User: The target is the ribosomal RNA large subunit methyltransferase H from Chrysiogenaceae, and the binder is a nanobody, numbered sequentially along its chain.

Target: MKYRLLSTGKIRNKHIQALVADYEGRIHRMVPFESVEIADEKIQSGRPVAAIQKAEGERLLKKIPADACTVVLDEKGKQLSSVELANWIQGMESRYREMIFCIGGALGHGEEVKARADCLLSLSAMTMTHTMARLFAVEQLYRAFAIQKGLPYHNE

Starting nanobody: QVQLVESGGGSVQAGGSLRLSCAASGYTPGLKLMGWFRQAPGKEREGVAALKTSTGSTYYADSVKGRFTVSLDNAKNTVYLQMNSLKPEDTALYYCAAGEMVPRLSTAPEQFDYWGQGTQVTVSA

Predicted complex (target, then binder):
């Protein structure tokens, strides 16, 4: 199965960018993987949040094939342990050729992206900036693959 | 937290129709499969119909295919089961169910995380 990470917006912090790139590289060495940045919308006074979310969502949805397993990261989504996530991803490998993880911009995902999603996943009950959520997402994805392959990264 | 509440059950003569409703409350955007099950007295619970919320695609058990229709009103967070050409064999307690994690379009019960309390349907000969 091929994996893609679609992330809305750029990482401005050099240290976070370097950490994200390191984890993306580790994932790429383990599975067929691609990370794609989607252009964000400017947040301007007087512009409705829903309009920004819709515009960002339209760009993201254009990158998603109809037959891909689409996992949208959302604060209110289902929470899994690291082992549960690893097992769940592994169980999808017989059903799909591609799995796509989607991370929204600063204002999160709009309703159209959530409706397209095959599931909504939460990485934590805690609120994070979208930049920190992106770092956490790639670390947790790497951890899930490390569990599947028996690497000593995950203790237990 | 998700809650499911069924309504619309009742008694009807054979050949009649009923429409069941299932109102979902709580965080409903995460619900990706909606389903209907039924259990007749002394029998095992069986799957009736399912709907994937992302595509609107539907599945039906052979015993109800062509007679029952499952549908979703996203604005009301409500799934319906339109039951036509009812038979005495359709007499059962009908349950609504919902699933979250990338479900297959089927009535496999392990895919459903939330269950309603059921609504009785009785079909007279």
């Amino acid at each position: 199965m091929k994996y893609r990470l679609l992330s809305t917006g750029k990482i401005r912090n050099k240290h976070i960018q370097a950490l994200v790139a390191d984890y993306e590289g580790r994932i790429h060495r383990m599975v067929p993987f691609e990370s794609v940045e989607i252009a964000d919308e400017k947040i301007q006074s007087g512009r409705p949040v829903a309009a920004i979310q819709k515009a960002e969502g339209e760009r993201l949805l254009k990158k998603i094939p109809a037959d891909a397993c689409t996992v949208v990261l959302d604060e209110k989504g289902k929470q899994l342990s690291s082992v549960e996530l690893a097992n769940w991803i592994q169980g999808m490998e017989s059903r799909y050729r591609e799995m796509i993880f989607c991370i929204g911009g600063a204002l999160g995902h709009g309703e159209e992206v959530k409706a397209r999603a095959d599931c909504l996943l939460s990485l934590s009950a805690m609120t994070m900036t979208h930049t920190m959520a992106r770092l956490f997402a790639v670390e947790q994805l790497y951890r899930a693959f490390a569990i599947q392959k028996g690497l000593p990264y995950h203790n237990e | 937290q998700v809650q499911l509440v069924e309504s619309g059950g009742g008694s009807v003569q054979a050949g009649g129709s009923l429409r069941l409703s299932c109102a979902a409350s709580g965080y409903t955007p995460g619900l990706k499969l909606m389903g209907w099950f039924r259990q007749a007295p002394g029998k095992e619970r069986e799957g009736v119909a399912a709907l994937k919320t992302s595509t609107g695609s539907t599945y039906y058990a052979d015993s109800v295919k062509g007679r029952f229709t499952v549908s979703l009103d996203n604005a009301k967070n409500t799934v319906y089961l339109q039951m036509n050409s009812l038979k005495p064999e359709d007499t059962a307690l009908y349950y609504c169910a919902a699933g979250e994690m990338v479900p297959r379009l089927s009535t496999a019960p392990e895919q459903f995380d939330y269950w309603g309390q059921g609504t009785q349907v009785t079909v007279s000969a």

How does this design sit?

Expert: In CDR1, Tyr27 hydrogen-bonds to the target's Asp74, and Lys32 to the backbone of its Lys114 and Ala117. In CDR3, Glu100 forms a salt bridge with the target's Lys78, Met101 rests against its Lys78, Trp88 and Cys119, and Pro103 and Arg104 meet its Arg95. However plausible, all structures and binding effects here are computed, not measured.

User: The first candidate is E100K, replacing the CDR3 glutamate paired with the target's Lys78. What happens?

Expert: It underperforms in silico, with no reliable placement on the target. A positive side chain probably repels Lys78. The starting design remains the baseline.

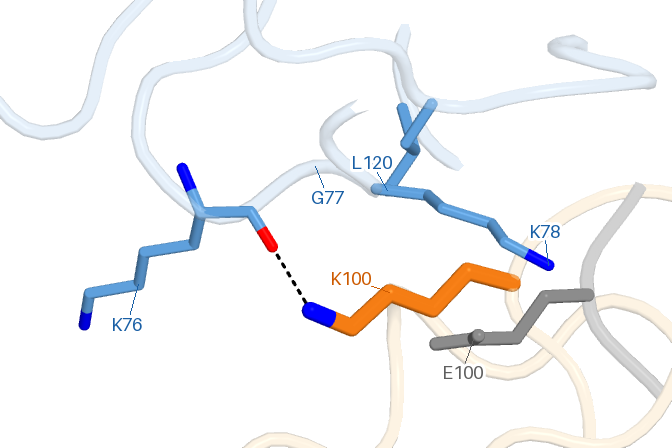
E100K near the target's Lys78, with the old side chain gray, the new one orange and target residues blue. In every panel, a dashed line is a polar contact in that particular model; the text follows the consensus of the predictions, so the two can differ.

User: What about S54Y? Ser54, in CDR2, only grazes the target from Ala115 to Asp118.

Expert: This substitution is predicted to stabilize the complex and joins the baseline. Tyr54 lies against the target's helical Ala115 and Arg116, and the binder's Met101 gains contact with the target's Leu80. The ring likely covers surface that serine cannot reach.

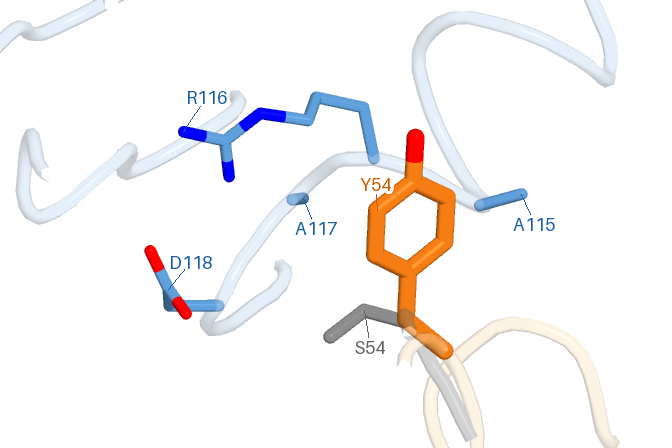
S54Y beside the target's Ala115 to Asp118.

User: And P29V, in CDR1, where proline lightly brushes the target's Lys114 and Leu120?

Expert: The candidate is predicted to bind much more weakly, and its position is uncertain. Such light contacts hardly explain that; proline's rigid backbone may shape the loop.

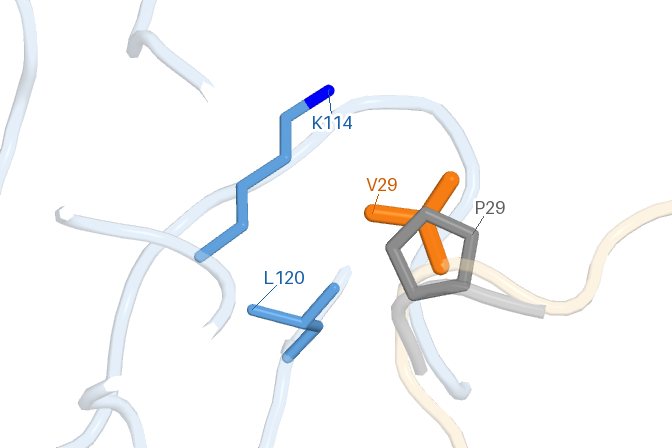
P29V laid onto the earlier pose, by the target's Lys114 and Leu120.

User: In the current baseline, the binder's Glu100 only skims the target's Lys78 and Asp118 to Leu120. How does E100Q fare?

Expert: It outperforms the baseline in silico and is carried forward. Gln100 settles against Lys78, though the binder's Met101 loses the target's Leu80. A neutral amide may suit a spot near both Lys78 and Asp118, since it repels neither.

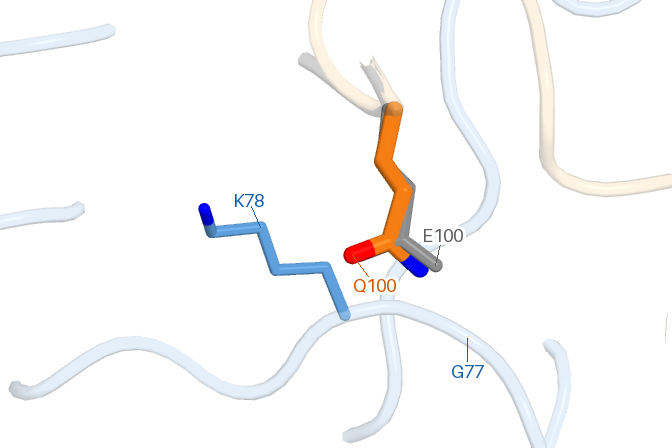
E100Q next to the target's Gly77 and Lys78.

User: Tyr27 in CDR1 now hydrogen-bonds to the target's Asp74 and Lys114 and leans on its Lys76 and Leu120. What does Y27D do?

Expert: It is expected to hurt badly, and no dependable binding arrangement emerges. Aspartate presumably lacks the ring's reach and brings negative charge toward Asp74.

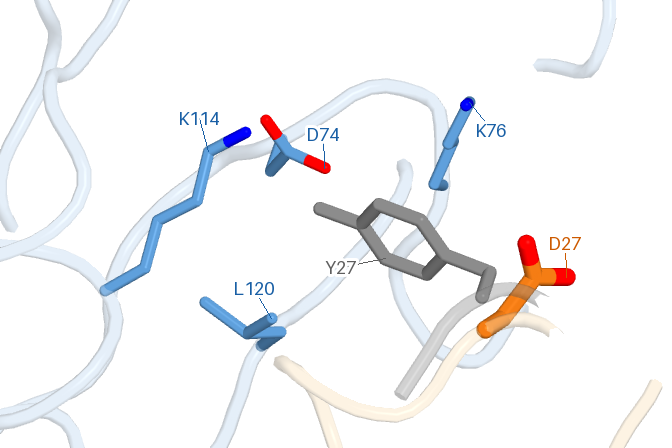
Y27D among the target's Asp74, Lys76, Lys114 and Leu120.

User: Arg104 in CDR3 lies against the target's Arg95, positive beside positive. What about R104T?

Expert: Predicted binding is about the same, so the baseline keeps arginine. Thr104 hydrogen-bonds to Arg95. That bond and the relief from repulsion may just offset the long side chain's lost contact.

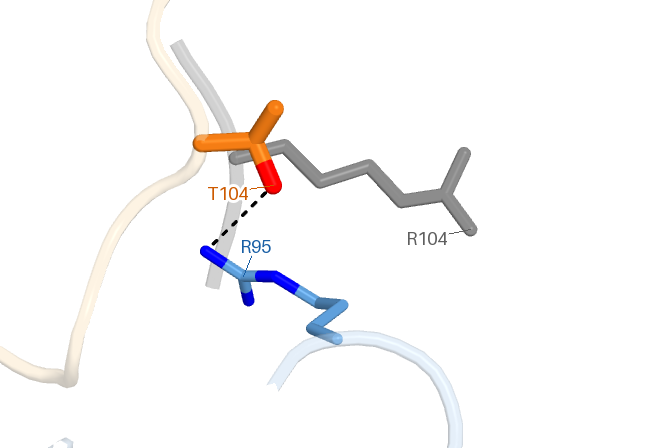
R104T facing the target's Arg95.

User: How about D113Q? The binder's Asp113, in CDR3, has a salt bridge to the target's Lys78.

Expert: This is predicted to destabilize the complex severely, leaving its geometry unresolved. Losing the charge pairing could matter in this baseline, although aspartate might also support the CDR3 loop itself.

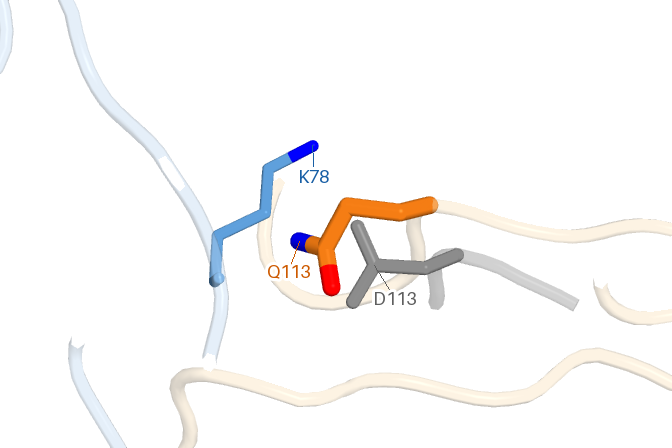
D113Q near the target's Lys78.

User: Y27H puts another ring where the binder's tyrosine meets the target's Asp74, Lys76, Lys114 and Leu120. What is the result?

Expert: It underperforms by a wide margin in silico, without a trustworthy pose. Histidine is probably too short to reproduce tyrosine's hydrogen bonds while covering the same surface.

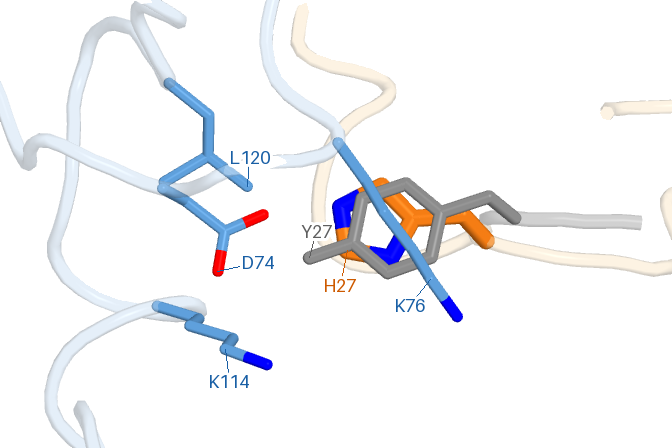
Y27H with the target's Asp74, Lys76, Lys114 and Leu120.

User: Val102 in CDR3 makes only faint contact with the target's Tyr96 and Asp118. What happens with V102W?

Expert: Much weaker binding is predicted, and the nanobody cannot be placed with confidence. Faint contact need not mean spare room: tryptophan may simply be too bulky here.

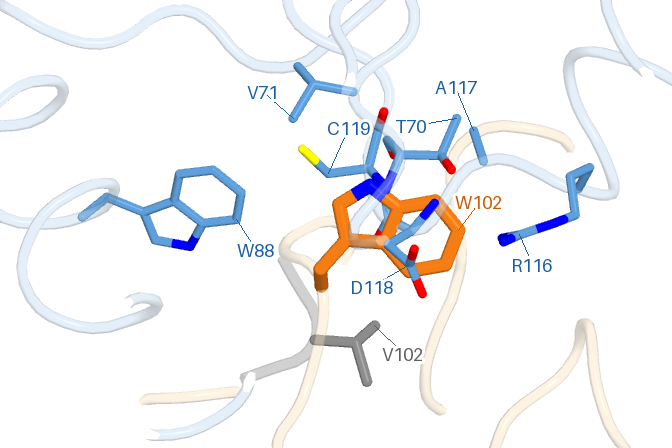
V102W laid onto the earlier pose, near the target's Trp88, Asp118 and Cys119.

User: And R104S, where the binder's arginine adjoins the target's Arg95?

Expert: In silico it ties with the baseline, which stays. Ser104 hydrogen-bonds to Arg95. The binder's Met101 adds a backbone hydrogen bond to the target's Trp88, and its Pro103 meets the target's Cys69 and Trp88. Extra contacts evidently need not improve a design.

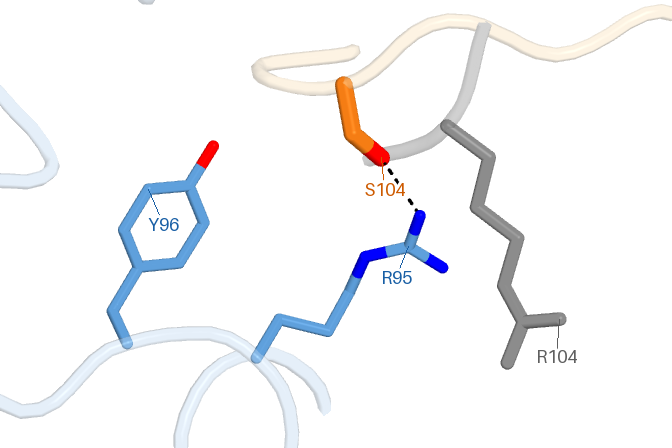
R104S beside the target's Arg95 and Tyr96.

User: Lys32 in CDR1 hydrogen-bonds to the target backbone at Lys114 and Ala117 and runs along Ala117 to Cys119. How does K32M do?

Expert: It is expected to hurt greatly, and the prediction settles on no clear pose. Methionine has similar length but lacks the charged amine, which likely anchors the binder to backbone carbonyls at the end of the target's helix.

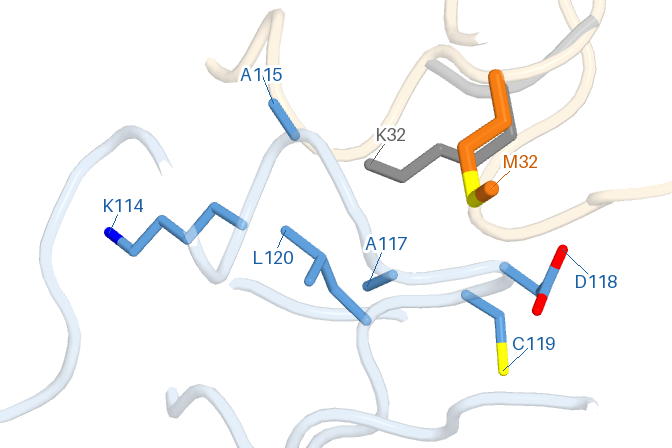
K32M laid onto the earlier pose, by the target's Lys114, Ala117 and Asp118.

User: What about Y27V, replacing the binder tyrosine that bonds to the target's Asp74 and Lys114?

Expert: Strong destabilization is predicted, with no credible docking. Valine offers neither the hydroxyl nor the broad ring, so hydrophobicity alone seems insufficient.

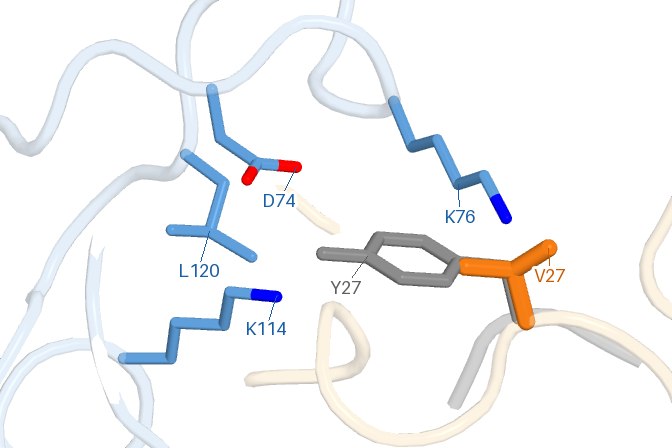
Y27V amid the target's Asp74, Lys76, Lys114 and Leu120.

User: And Y27E, at that same tyrosine between the target's Asp74, Lys76 and Lys114?

Expert: This candidate is predicted to bind far more weakly, again in no definite orientation. Nearby lysines apparently cannot compensate for losing the ring and placing an acid near Asp74.

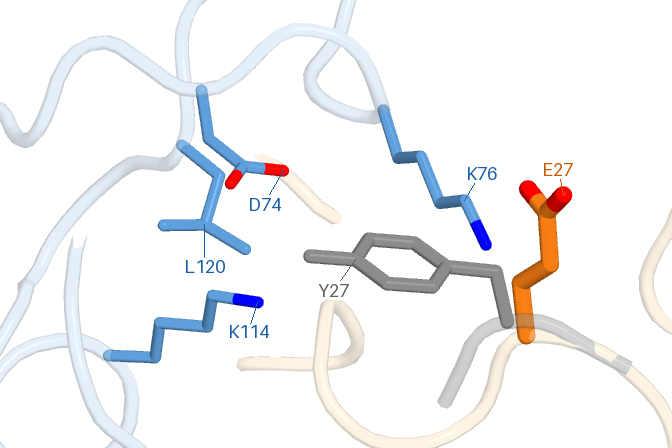
Y27E near the target's Asp74, Lys76, Lys114 and Leu120.

User: The binder's Pro29 now rests on the target's Lys114. What does P29R do?

Expert: It heavily underperforms in silico, and its placement is unreliable. Arginine could repel Lys114, but neutral valine also fares badly, so losing proline's shape is the likelier shared cause.

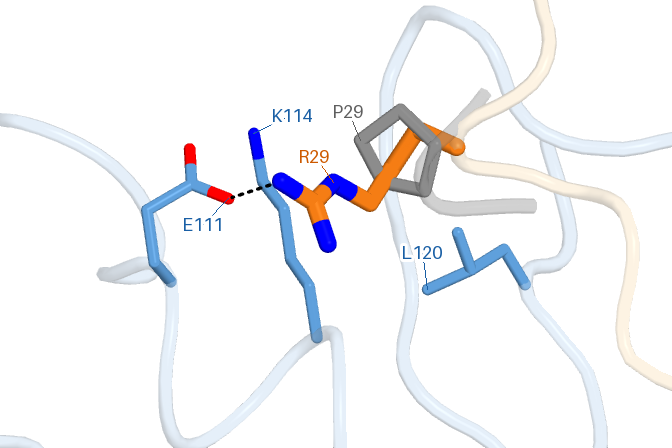
P29R by the target's Glu111, Lys114 and Leu120.

User: How about Y54D, where the CDR2 tyrosine covers the target's Ala115 and Arg116?

Expert: A large loss of stability is predicted, with no convincing pose. Aspartate might seem a partner for Arg116, but the comparison with serine and tyrosine suggests this patch rewards broad contact and tolerates an acid poorly.

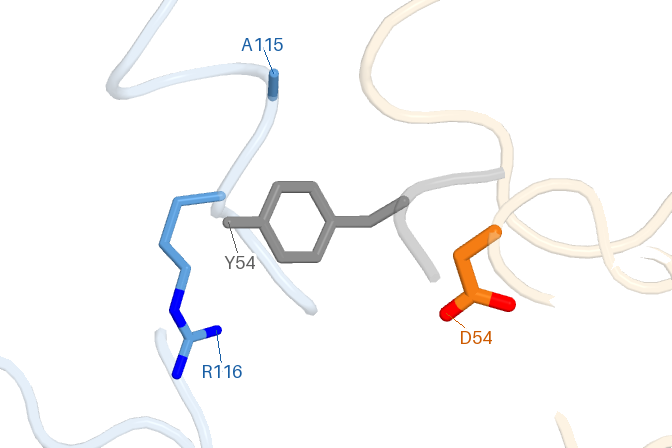
Y54D beside the target's Ala115 and Arg116.

User: Gly30 in CDR1 scarcely reaches the target's Leu120. What happens with G30I?

Expert: It is predicted to bind much more tightly and becomes the baseline. Ile30 nestles against the target's Gly77, Lys78 and Leu120, probably filling a gap with hydrophobic surface. The binder's Tyr27 also sits closer against the target's Asp74. Meanwhile, the binder's Asp113 loses its salt bridge to Lys78, so that bridge seems dispensable here.

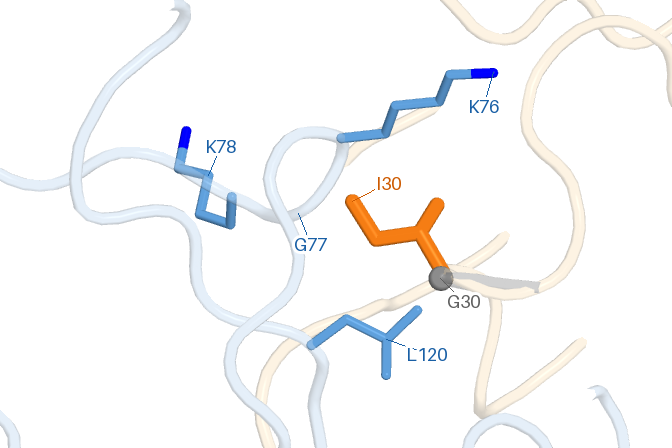
G30I among the target's Lys76, Gly77, Lys78 and Leu120.

User: And R104P, with the binder's arginine still against the target's Arg95?

Expert: It is expected to hurt substantially, so the baseline stands. Pro104 still touches Arg95, the binder's Asp113 regains its salt bridge, and its Lys32 shifts from the target's Cys119 to Leu120. However, the binder's Ile30 loses Leu120, and its Val102 loses the target's Cys69. Since serine and threonine are tolerated, proline's backbone constraint probably distorts CDR3 and shifts the fit.

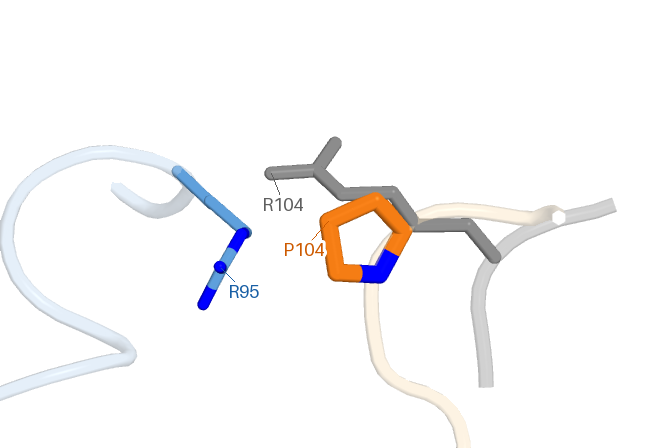
R104P facing the target's Arg95.

User: Which design is best overall?

Expert: The one carrying G30I/S54Y/E100Q, which far outperforms the start in silico and has a confidently modelled interface.

Final nanobody: QVQLVESGGGSVQAGGSLRLSCAASGYTPILKLMGWFRQAPGKEREGVAALKTYTGSTYYADSVKGRFTVSLDNAKNTVYLQMNSLKPEDTALYYCAAGQMVPRLSTAPEQFDYWGQGTQVTVSA

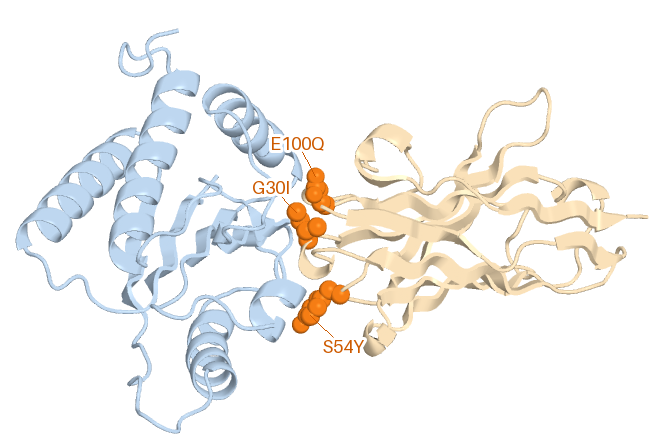
The final complex, with the target pale blue, the binder pale orange and side chains differing from the start as orange spheres.

User: What does this target want from a binder?

Expert: The predictions favor a CDR1 with tyrosine at 27 linking the target's Asp74 and Lys114, proline at 29, hydrophobic isoleucine at 30 against the target's Lys78 and Leu120, and lysine at 32 bonding to the target backbone. In CDR2, they favor tyrosine at 54 over the target's Ala115 and Arg116.

In CDR3, they favor neutral glutamine at 100 and compact valine at 102, which in the final model nestles among the target's Cys69, Trp88, Met92, Tyr96, Asp118 and Cys119. The binder's Met101 also contributes contact, though no substitution tests it. Position 104 accepts arginine, serine or threonine, and aspartate is the safer choice at 113.

The predictions argue against smaller or acidic side chains at binder position 27, replacing Pro29 or Lys32, aspartate at 54, positive charge at 100, tryptophan at 102 and proline at 104.